Engineering an Antibody Fv Against Acylphosphatase

A loop phenylalanine is the most distinctive residue of this site on acylphosphatase from Pygmaiobacter massiliensis. An arginine lies in the same loop, and nearby helices present a mixture of hydrophobic and charged side chains.

Target sequence: MRKIERRELILEGSVQGVGLRWFAKTTAERIGLTGWVENQENGTVTIEVQGPCGQIDLFCEILQAGRAFISVEQMQQRKLPLEKETQFIIR

Starting antibody Fv: VH: EVQLVESGGGLVQPGGSLRLSCAASGFTFKIHYLSWVRQAPGKGLEWVSVINVFGDTEYADSVKGRFTISRHNSKNTLYLQMNSLRAEDTAVYYCARNGSRGQVWGQGTTVTVSS VL: DIVMTQSPSFLSASVGDRVTITCRASQGIDNYHAWYQQKPGKAPKLLIYAASKLASGVPSRFSGSGSGTEFTLTISSLQPEDFATYYCQQAFLNDGLTFGQGTKLEIK

Backbone model:
């Protein structure tokens, strides 16, 4: 039985201006997760992501493995209440 | 220790086919982009193909329609199927793992296309 | 494909010299740029990634700069072990990972 979660992820590193928001959106769509990704003024990226907890773990692993000079040096996570949503969007 | 070991190279006639393999170890294979790069004798590096974590692929124009990259995640293996081979395909073929800090390379396998 | 053009193709210099190699992209690639060193019979070794970041274990005499279409690799004081061929590479949006034609560096 899959456990559905919603998590806030705060990403630090070479994460803005490197295509990370598109990478996150594409990855989430391919593994069936909903939520959003947003650049923050302090240079971090915030993601809210929702779906089966195993798929969220996979999502985090893919982002941390990175590609093409996207470097997630730190990732902080916390659980959030579930929300009704059908997409993963860039904000 | 990250390792990439290419195999399957050899001598083949023009118009022939060959399948290269790249055995990977020391890292989580399924979450990385993987690529093939070749180097003709005395020449520079030429990117050949890339495959992402979902199996989507891109190819250099020089090989498009003739070469097929694929991956088998449970075997930790990357493949390059090369068809309709030409003399200009003669090269050392390297397997590479793409990541946030550039590429990690194997030692290469040699393909020679000659009558 | 994005075409990467290196200059010069061949360079001869003495130990202790400052050496500069340039690379031009046929379109803007932001900082999705890397430099590699290759010695005969060996696989390429990453020197610089993200245009200016030094790879682990690479001596500090190597540096990279540039963004957009123009990129530079500098060796501040050439050492005998720096005899090699140098390649630039673009990794823009994973739409191909094309290399420059190479710069062969010989030490006088």
């Amino acid at each position: 039985m899959r456990k559905i979660e919603r998590r806030e992820l705060i990403l630090e590193g070479s994460v803005q201006g490197v295509g990370l928001r598109w990478f996150a959106k594409t990855t989430a769509e391919r593994i069936g997760l909903t939520g959003w990704v947003e650049n923050q003024e302090n240079g971090t990226v915030t993601i809210e992501v929702q779906g089966p907890c195993g798929q969220i773990d996979l999502f985090c692993e893919i982002l941390q493995a990175g590609r093409a000079f996207i470097s997630v040096e730190q990732m902080q996570q916390r659980k959030l209440p579930l929300e009704k949503e059908t997409q993963f969007i860039i904000r | 220790e990250v390792q990439l070991v290419e195999s399957g190279g050899g001598l083949v006639q023009p118009g022939g086919s060959l399948r290269l393999s790249c055995a990977a170890s020391g890292f989580t294979f399924k979450i990385h982009y993987l690529s093939w790069v070749r180097q003709a004798p005395g020449k520079g590096l030429e990117w050949v193909s890339v495959i992402n974590v979902f199996g989507d692929t891109e190819y250099a124009d020089s090989v498009k329609g003739r070469f097929t990259i694929s991956r088998h995640n449970s075997k930790n293996t990357l493949y390059l199927q090369m068809n309709s081979l030409r003399a200009e395909d003669t090269a050392v073929y390297y397997c590479a793992r793409n990541g946030s800090r550039g590429q990690v390379w194997g030692q290469g396998t040699t393909v020679t296309v000659s009558s | 494909d994005i075409v990467m053009t290196q200059s010069p193709s061949f360079l001869s210099a003495s130990v202790g010299d400052r050496v500069t190699i340039t690379c031009r992209a046929s379109q803007g690639i932001d900082n999705y740029h890397a430099w590699y060193q290759q010695k005969p019979g060996k696989a390429p070794k990453l020197l610089i990634y993200a245009a200016s970041k030094l790879a682990s274990g690479v001596p500090s005499r190597f540096s990279g700069s540039g963004s957009g279409t123009e990129f530079t690799l500098t060796i501040s004081s050439l050492q005998p072990e720096d005899f090699a061929t140098y390649y630039c590479q673009q990794a823009f949006l994973n739409d191909g990972l094309t290399f420059g034609q190479g710069t062969k560096l010989e030490i006088k």

All structures and binding changes described here are computed, not measured. Antibody residues carry H: or L: for the heavy or light chain, target residues have no prefix, and numbering is sequential along each chain.

At the start, L:Tyr32, L:Ala34, L:Tyr49, L:Ala50 and L:Ala91 surround that phenylalanine, Phe69, while H:Tyr33 and L:Asn94 rest against Arg67. H:Ile31 and H:Phe54 lie on the helices, where H:Asp56 forms a salt bridge with Arg30. Each step mutates the running best, initially this design, and is compared with it.

Step 1. H:F54I + L:A50M + L:L93Y scores far below the starting design. Beforehand, H:Phe54 in CDR-H2 covers Thr27, Arg30 and Ile31, L:Ala50 meets Phe69, and L:Leu93 grazes Arg67. The variant cannot be placed reliably on the target, so its contacts are unknown and no single mutation can be blamed.

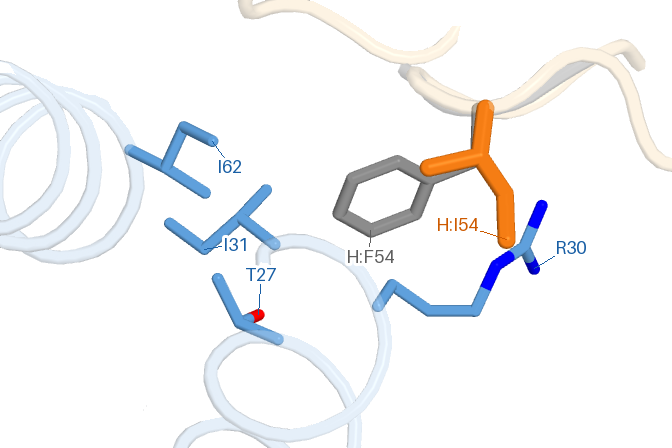
H:F54I laid onto the earlier pose, with the old side chain gray, the new one orange, and target Thr27, Arg30, Ile31 and Ile62 blue. These views use one predicted model apiece and draw its polar contacts as dashes; the text counts only contacts that most of the models share.

Step 2. With H:I31V + H:N98D + L:H33L, predicted affinity is much higher, and this becomes the running best. In CDR-H3, H:Asn98 has no steady partner, whereas H:Asp98 forms a salt bridge with Arg67 and a hydrogen bond to the Ala68 backbone. H:Val31 keeps the same helix contacts, and L:Leu33 remains at the fringe of Phe69. Elsewhere, the light chain gains contacts with Gly17, Gly19 and Trp22, while H:Ser100 loses its backbone bond to Phe69. The charge pair plausibly helps, but its share is not isolated.

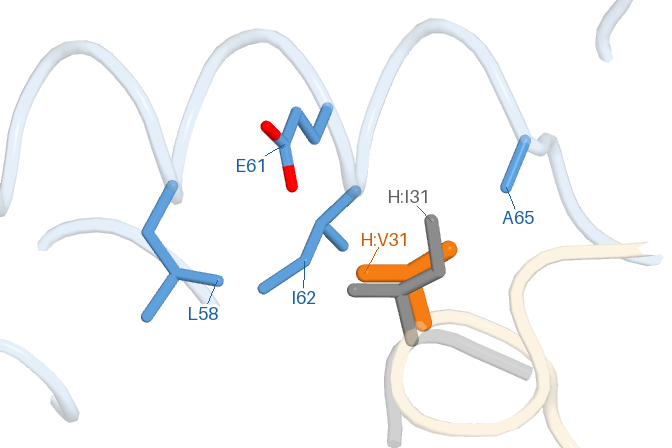
H:I31V beside target Leu58, Glu61, Ile62 and Ala65.

Step 3. H:V53D + H:S100L + L:Y49L is strongly disfavored by the calculation. H:Asp53 largely gives up valine's contact with Ile62, a hydrophobic neighbor that probably suits a carboxylate poorly. H:Leu100 still meets Ser71, and framework residue L:Leu49 still meets Phe69, but H:Phe54 loses Thr27 and L:Leu93 loses Trp22.

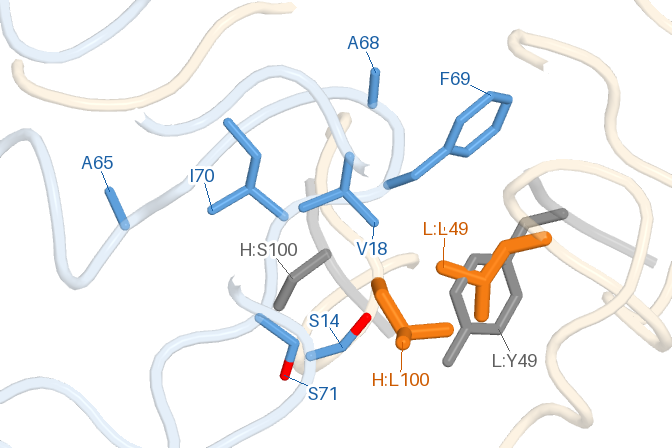
H:S100L and L:Y49L with target residues including Ala68, Phe69 and Ser71.

Step 4. H:V31H + H:S100M + L:A34F is predicted to bind far more weakly. H:His31 hydrogen-bonds to Glu61 but abandons Ile62 and Ala65, and H:Met100 only brushes the target where serine rests against Ser71. L:Phe34 reaches Ala68 as well as Phe69. Together, the larger side chains may be hard to accommodate.

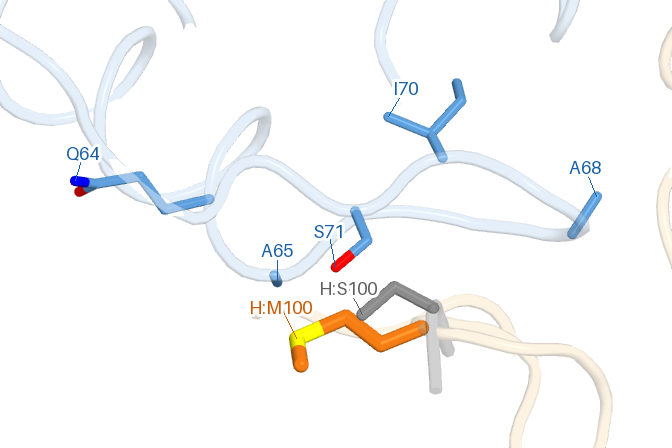
H:S100M near target Gln64, Ala65, Ala68, Ile70 and Ser71.

Step 5. H:F54I alone scores below the running best. Phenylalanine spans Thr27, Arg30, Ile31 and Ile62, while isoleucine retains only Arg30. Hydrophobicity is apparently not enough here: the broad ring seems to cover helical surface that a shorter, branched side chain cannot reach.

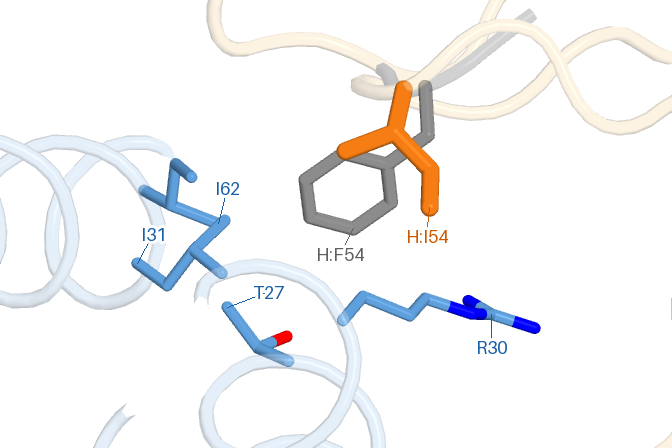
H:F54I with target Thr27, Arg30, Ile31 and Ile62.

Step 6. L:L93I leaves predicted affinity about the same and is not kept. Leucine in CDR-L3 touches Trp22 and Arg67, whereas isoleucine makes no lasting contact. That packing therefore seems to contribute little.

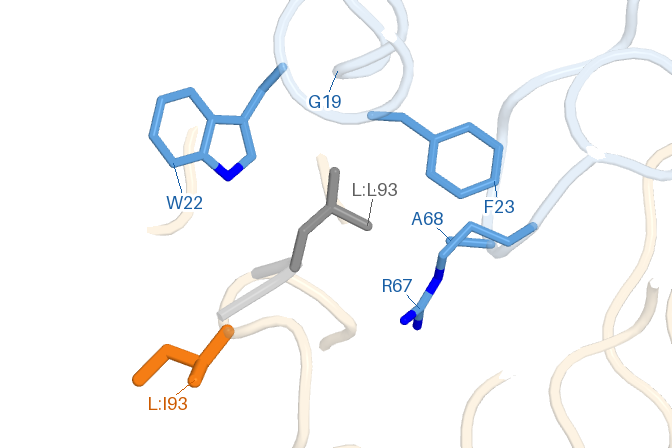
L:L93I near target Trp22, Phe23 and Arg67.

Step 7. For H:D98Y + L:A50K, predicted affinity is lower. H:Tyr98 lies against Ala68 but forfeits the backbone hydrogen bond there and the Arg67 salt bridge. L:Lys50 preserves alanine's contact with Phe69, while contacts with Phe23, Gly17 and Gly19 disappear elsewhere. Losing the charge pair is a likely cost, although the lysine may also matter.

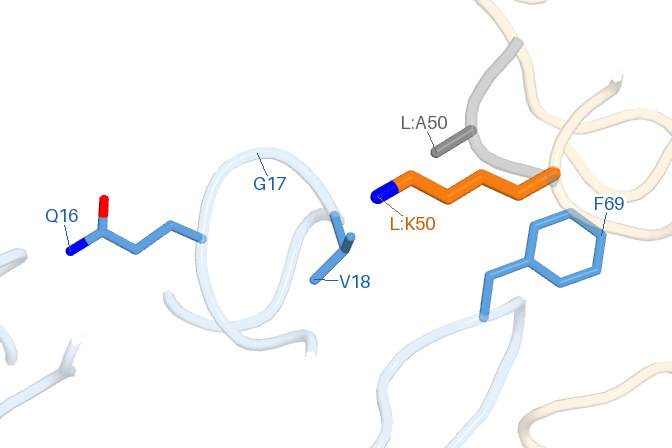
L:A50K beside target Gln16, Gly17, Val18 and Phe69.

Step 8. H:D56E + L:L33W + L:A91T scores about level with the running best, which stays in place. H:Glu56 maintains the Arg30 salt bridge, suggesting that either acid serves. L:Thr91 contacts Ala68 instead of Phe69, and L:Trp33 has no steady target contact. L:Asn31 loses its bond to Gly17 and L:Leu93 leaves Trp22, with no evident net cost.

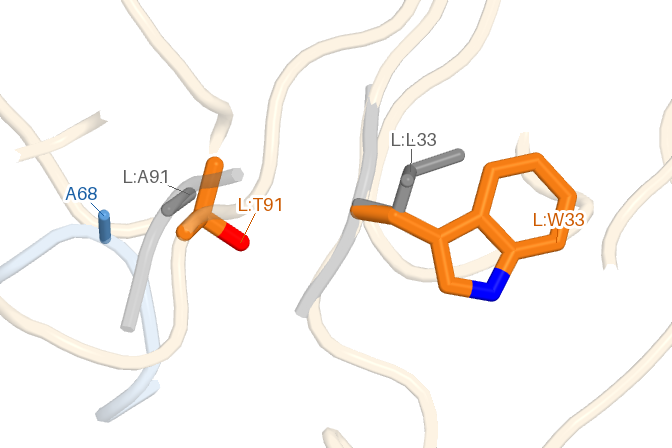
L:A91T and L:L33W with target Ala68, the old binder laid onto the new pose.

Step 9. H:S100G is predicted to bind more tightly and is carried forward. Serine's contact with Ser71 gives way to backbone-to-backbone hydrogen bonds with Ala65 and Ile70. Glycine has no side chain and unusual conformational freedom, which probably lets CDR-H3 settle closer to the target's main chain.

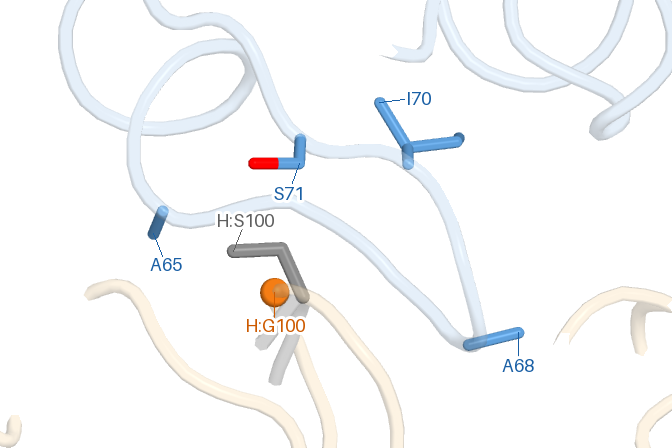
H:S100G with target Ala65, Ala68, Ile70 and Ser71.

Step 10. H:V31I, restoring the starting residue, lowers predicted affinity. Both side chains contact Glu61, Ile62 and Ala65, so the contacts do not explain the difference. The single mutation does show that the calculation prefers valine in this background.

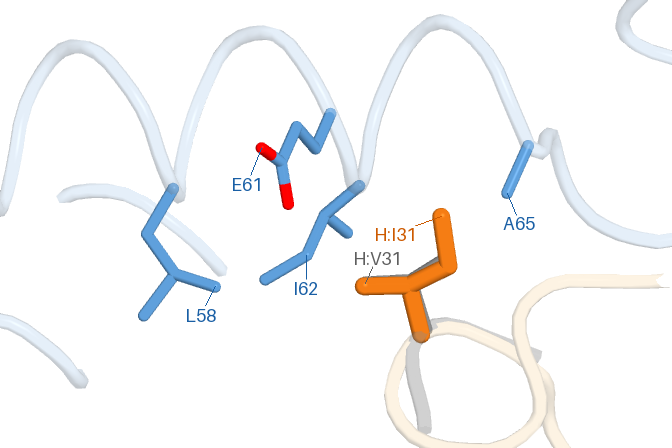
H:V31I beside target Leu58, Glu61, Ile62 and Ala65.

Step 11. L:Y49W makes essentially no difference to the calculation and is not retained. The larger ring keeps Phe69 and adds Ser14, but H:Gly100 loses its bond to Ile70. The gain and loss may offset each other.

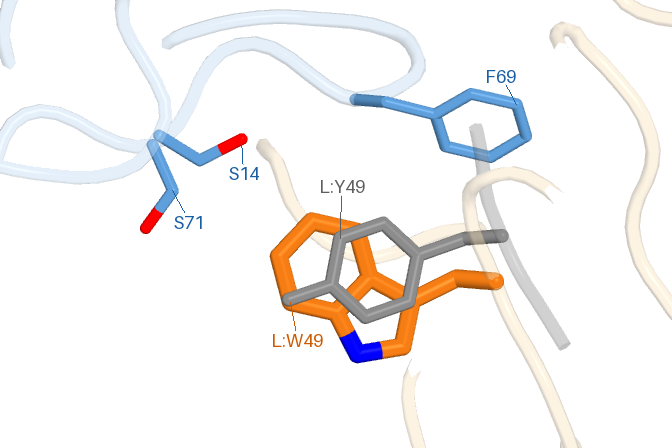
L:Y49W with target Ser14, Phe69 and Ser71.

Step 12. H:Y33A + H:G99D + H:G102S is disfavored by the calculation. Truncating H:Tyr33 removes its packing against Phe23 and Arg67, and H:Asp99, like the glycine it replaces, only skims the target. H:Ser102 lacks glycine's backbone bond to Ala68, and the bond from H:Gly100 to Ile70 also goes. Lost aromatic surface and an altered loop shape could both contribute.

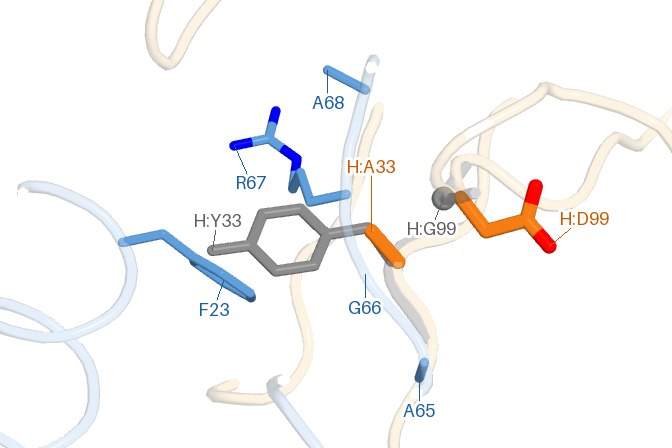
H:G99D and H:Y33A near target Phe23, Ala65, Arg67 and Ala68.

Step 13. H:H32Y + H:Y33W + L:A91D scores above the running best and replaces it. L:Asp91 keeps alanine's Phe69 contact, adds Ala68 and forms a salt bridge with Arg67, which now has an acidic partner from each chain. H:Tyr32 stays on Ala65, and H:Trp33 lies against Arg67. The new charge pair may outweigh lost heavy-chain contacts with Ile62 and Ile70, though the aromatic mutations could share the credit.

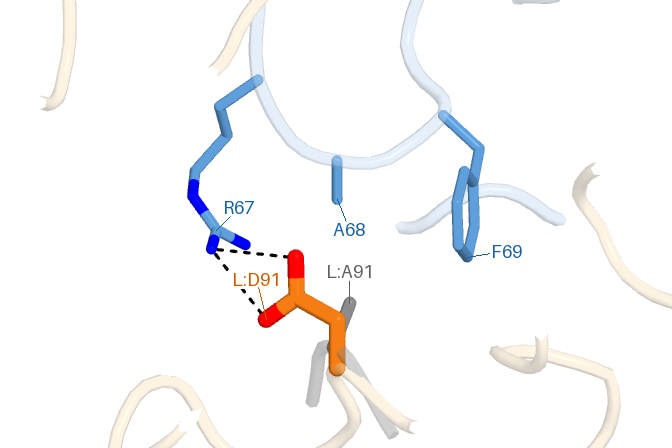
L:A91D with target Arg67, Ala68 and Phe69.

Step 14. After L:N31L + L:Y32R, predicted affinity is higher, and both CDR-L1 mutations are kept. L:Leu31 turns a marginal contact with Gly17 into a backbone-to-backbone hydrogen bond. L:Arg32 preserves tyrosine's packing against Val18 and Phe69 but bonds to the backbone of Val18 instead of Gly19, while L:Ala50 eases away from Phe69. Arginine's long stem and polar tip seem suited to this mixed surface, but neither mutation is tested alone.

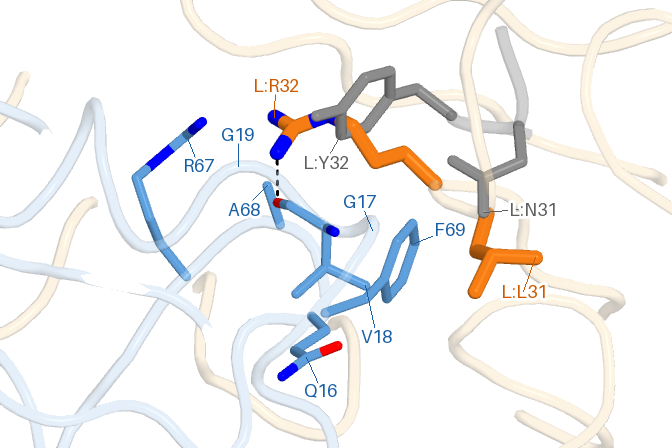
L:Y32R and L:N31L beside target Gly17, Val18, Gly19 and Phe69.

Step 15. H:D98F + L:L33S + L:A50I is predicted to bind more weakly. H:Phe98 bonds to the Ala68 backbone but cannot form aspartate's salt bridge, and L:Leu31 loses its Gly17 bond. L:Ser33 remains peripheral. L:Ile50 packs more fully against Ser14, Val18 and Phe69, while H:Arg101 bonds to Gln64 and L:Lys53 to Ser14. These gains apparently fail to repay the losses.

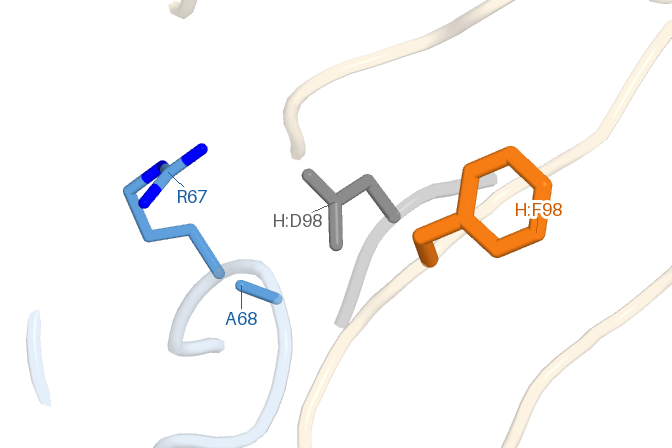
H:D98F with target Arg67 and Ala68.

Step 16. H:F54I + H:D98G + L:D91V scores far below the running best. No trustworthy bound arrangement emerges, so only the old contacts offer guidance. The mutations remove both acidic partners of Arg67 and the ring covering Thr27, Arg30 and Ile31, probably weakening separate anchors at once.

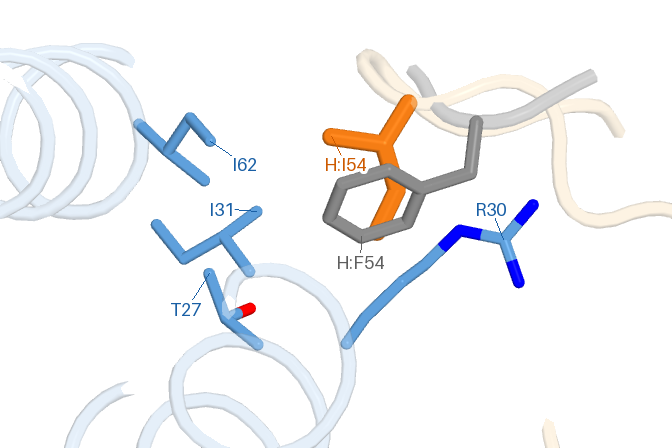
H:F54I near target Thr27, Arg30, Ile31 and Ile62.

Step 17. The calculation strongly disfavors H:Y32F + H:F54A + H:G100L. H:Ala54 touches and hydrogen-bonds to Arg30 but no longer reaches Thr27 or Ile31. H:Phe32 still meets Ala65, and H:Leu100 keeps the backbone bond to Ala65 while adding packing there. Given step 5, the missing H:Phe54 ring is a likely cause, though replacing glycine may also strain the loop.

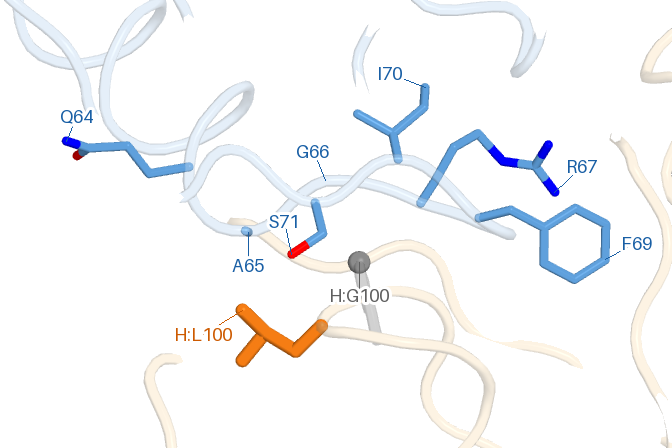
H:G100L with target residues including Gln64, Ala65, Ile70 and Ser71.

Step 18. H:V53G + H:D56M + L:L93V gives lower predicted affinity. Neutral H:Met56 loses the Arg30 salt bridge, H:Gly53 drops a faint contact with Ile62, and neighboring H:Phe54 slips off Thr27. L:Val93 only grazes Trp22. Since step 6 tolerates losing that contact, the CDR-H2 mutations are the likelier explanation.

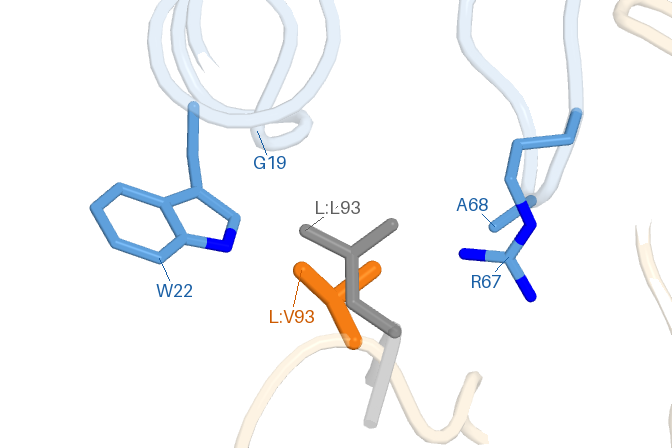
L:L93V near target Gly19, Trp22, Arg67 and Ala68.

The overall best is the design from step 14, which is predicted to bind far more tightly than the start. It carries H:I31V + H:H32Y + H:Y33W + H:N98D + H:S100G and L:N31L + L:Y32R + L:H33L + L:A91D.

Final design: VH: EVQLVESGGGLVQPGGSLRLSCAASGFTFKVYWLSWVRQAPGKGLEWVSVINVFGDTEYADSVKGRFTISRHNSKNTLYLQMNSLRAEDTAVYYCARDGGRGQVWGQGTTVTVSS VL: DIVMTQSPSFLSASVGDRVTITCRASQGIDLRLAWYQQKPGKAPKLLIYAASKLASGVPSRFSGSGSGTEFTLTISSLQPEDFATYYCQQDFLNDGLTFGQGTKLEIK

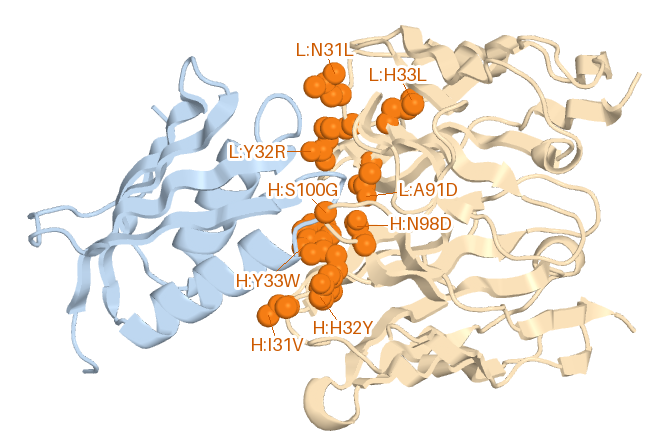
The whole final complex, with the target pale blue, the binder pale orange, and side chains that differ from the start as orange spheres.

The predictions favor a binder that meets Arg67 with acids, H:Asp98 and L:Asp91, and with an aromatic side chain such as H:Trp33. Around Phe69 they favor the combination of L:Arg32, L:Ala34 and L:Tyr49, with CDR-L1 hydrogen-bonding to the backbone of Gly17 and Val18. On the helices, they favor the broad ring of H:Phe54, an acid at H:56 facing Arg30, compact H:Val31, and H:Gly100 close to the Ala65 backbone. The preferences at H:31, H:54 and H:100 rest on single mutations, while the others are largely inferred from combinations and contacts.

Similar side chains are tolerated at L:49 (tryptophan) and L:93 (isoleucine). The predictions argue against shrinking H:Phe54 and against combinations that remove the acids facing either arginine or put bulk at H:100, even when new contacts appear elsewhere.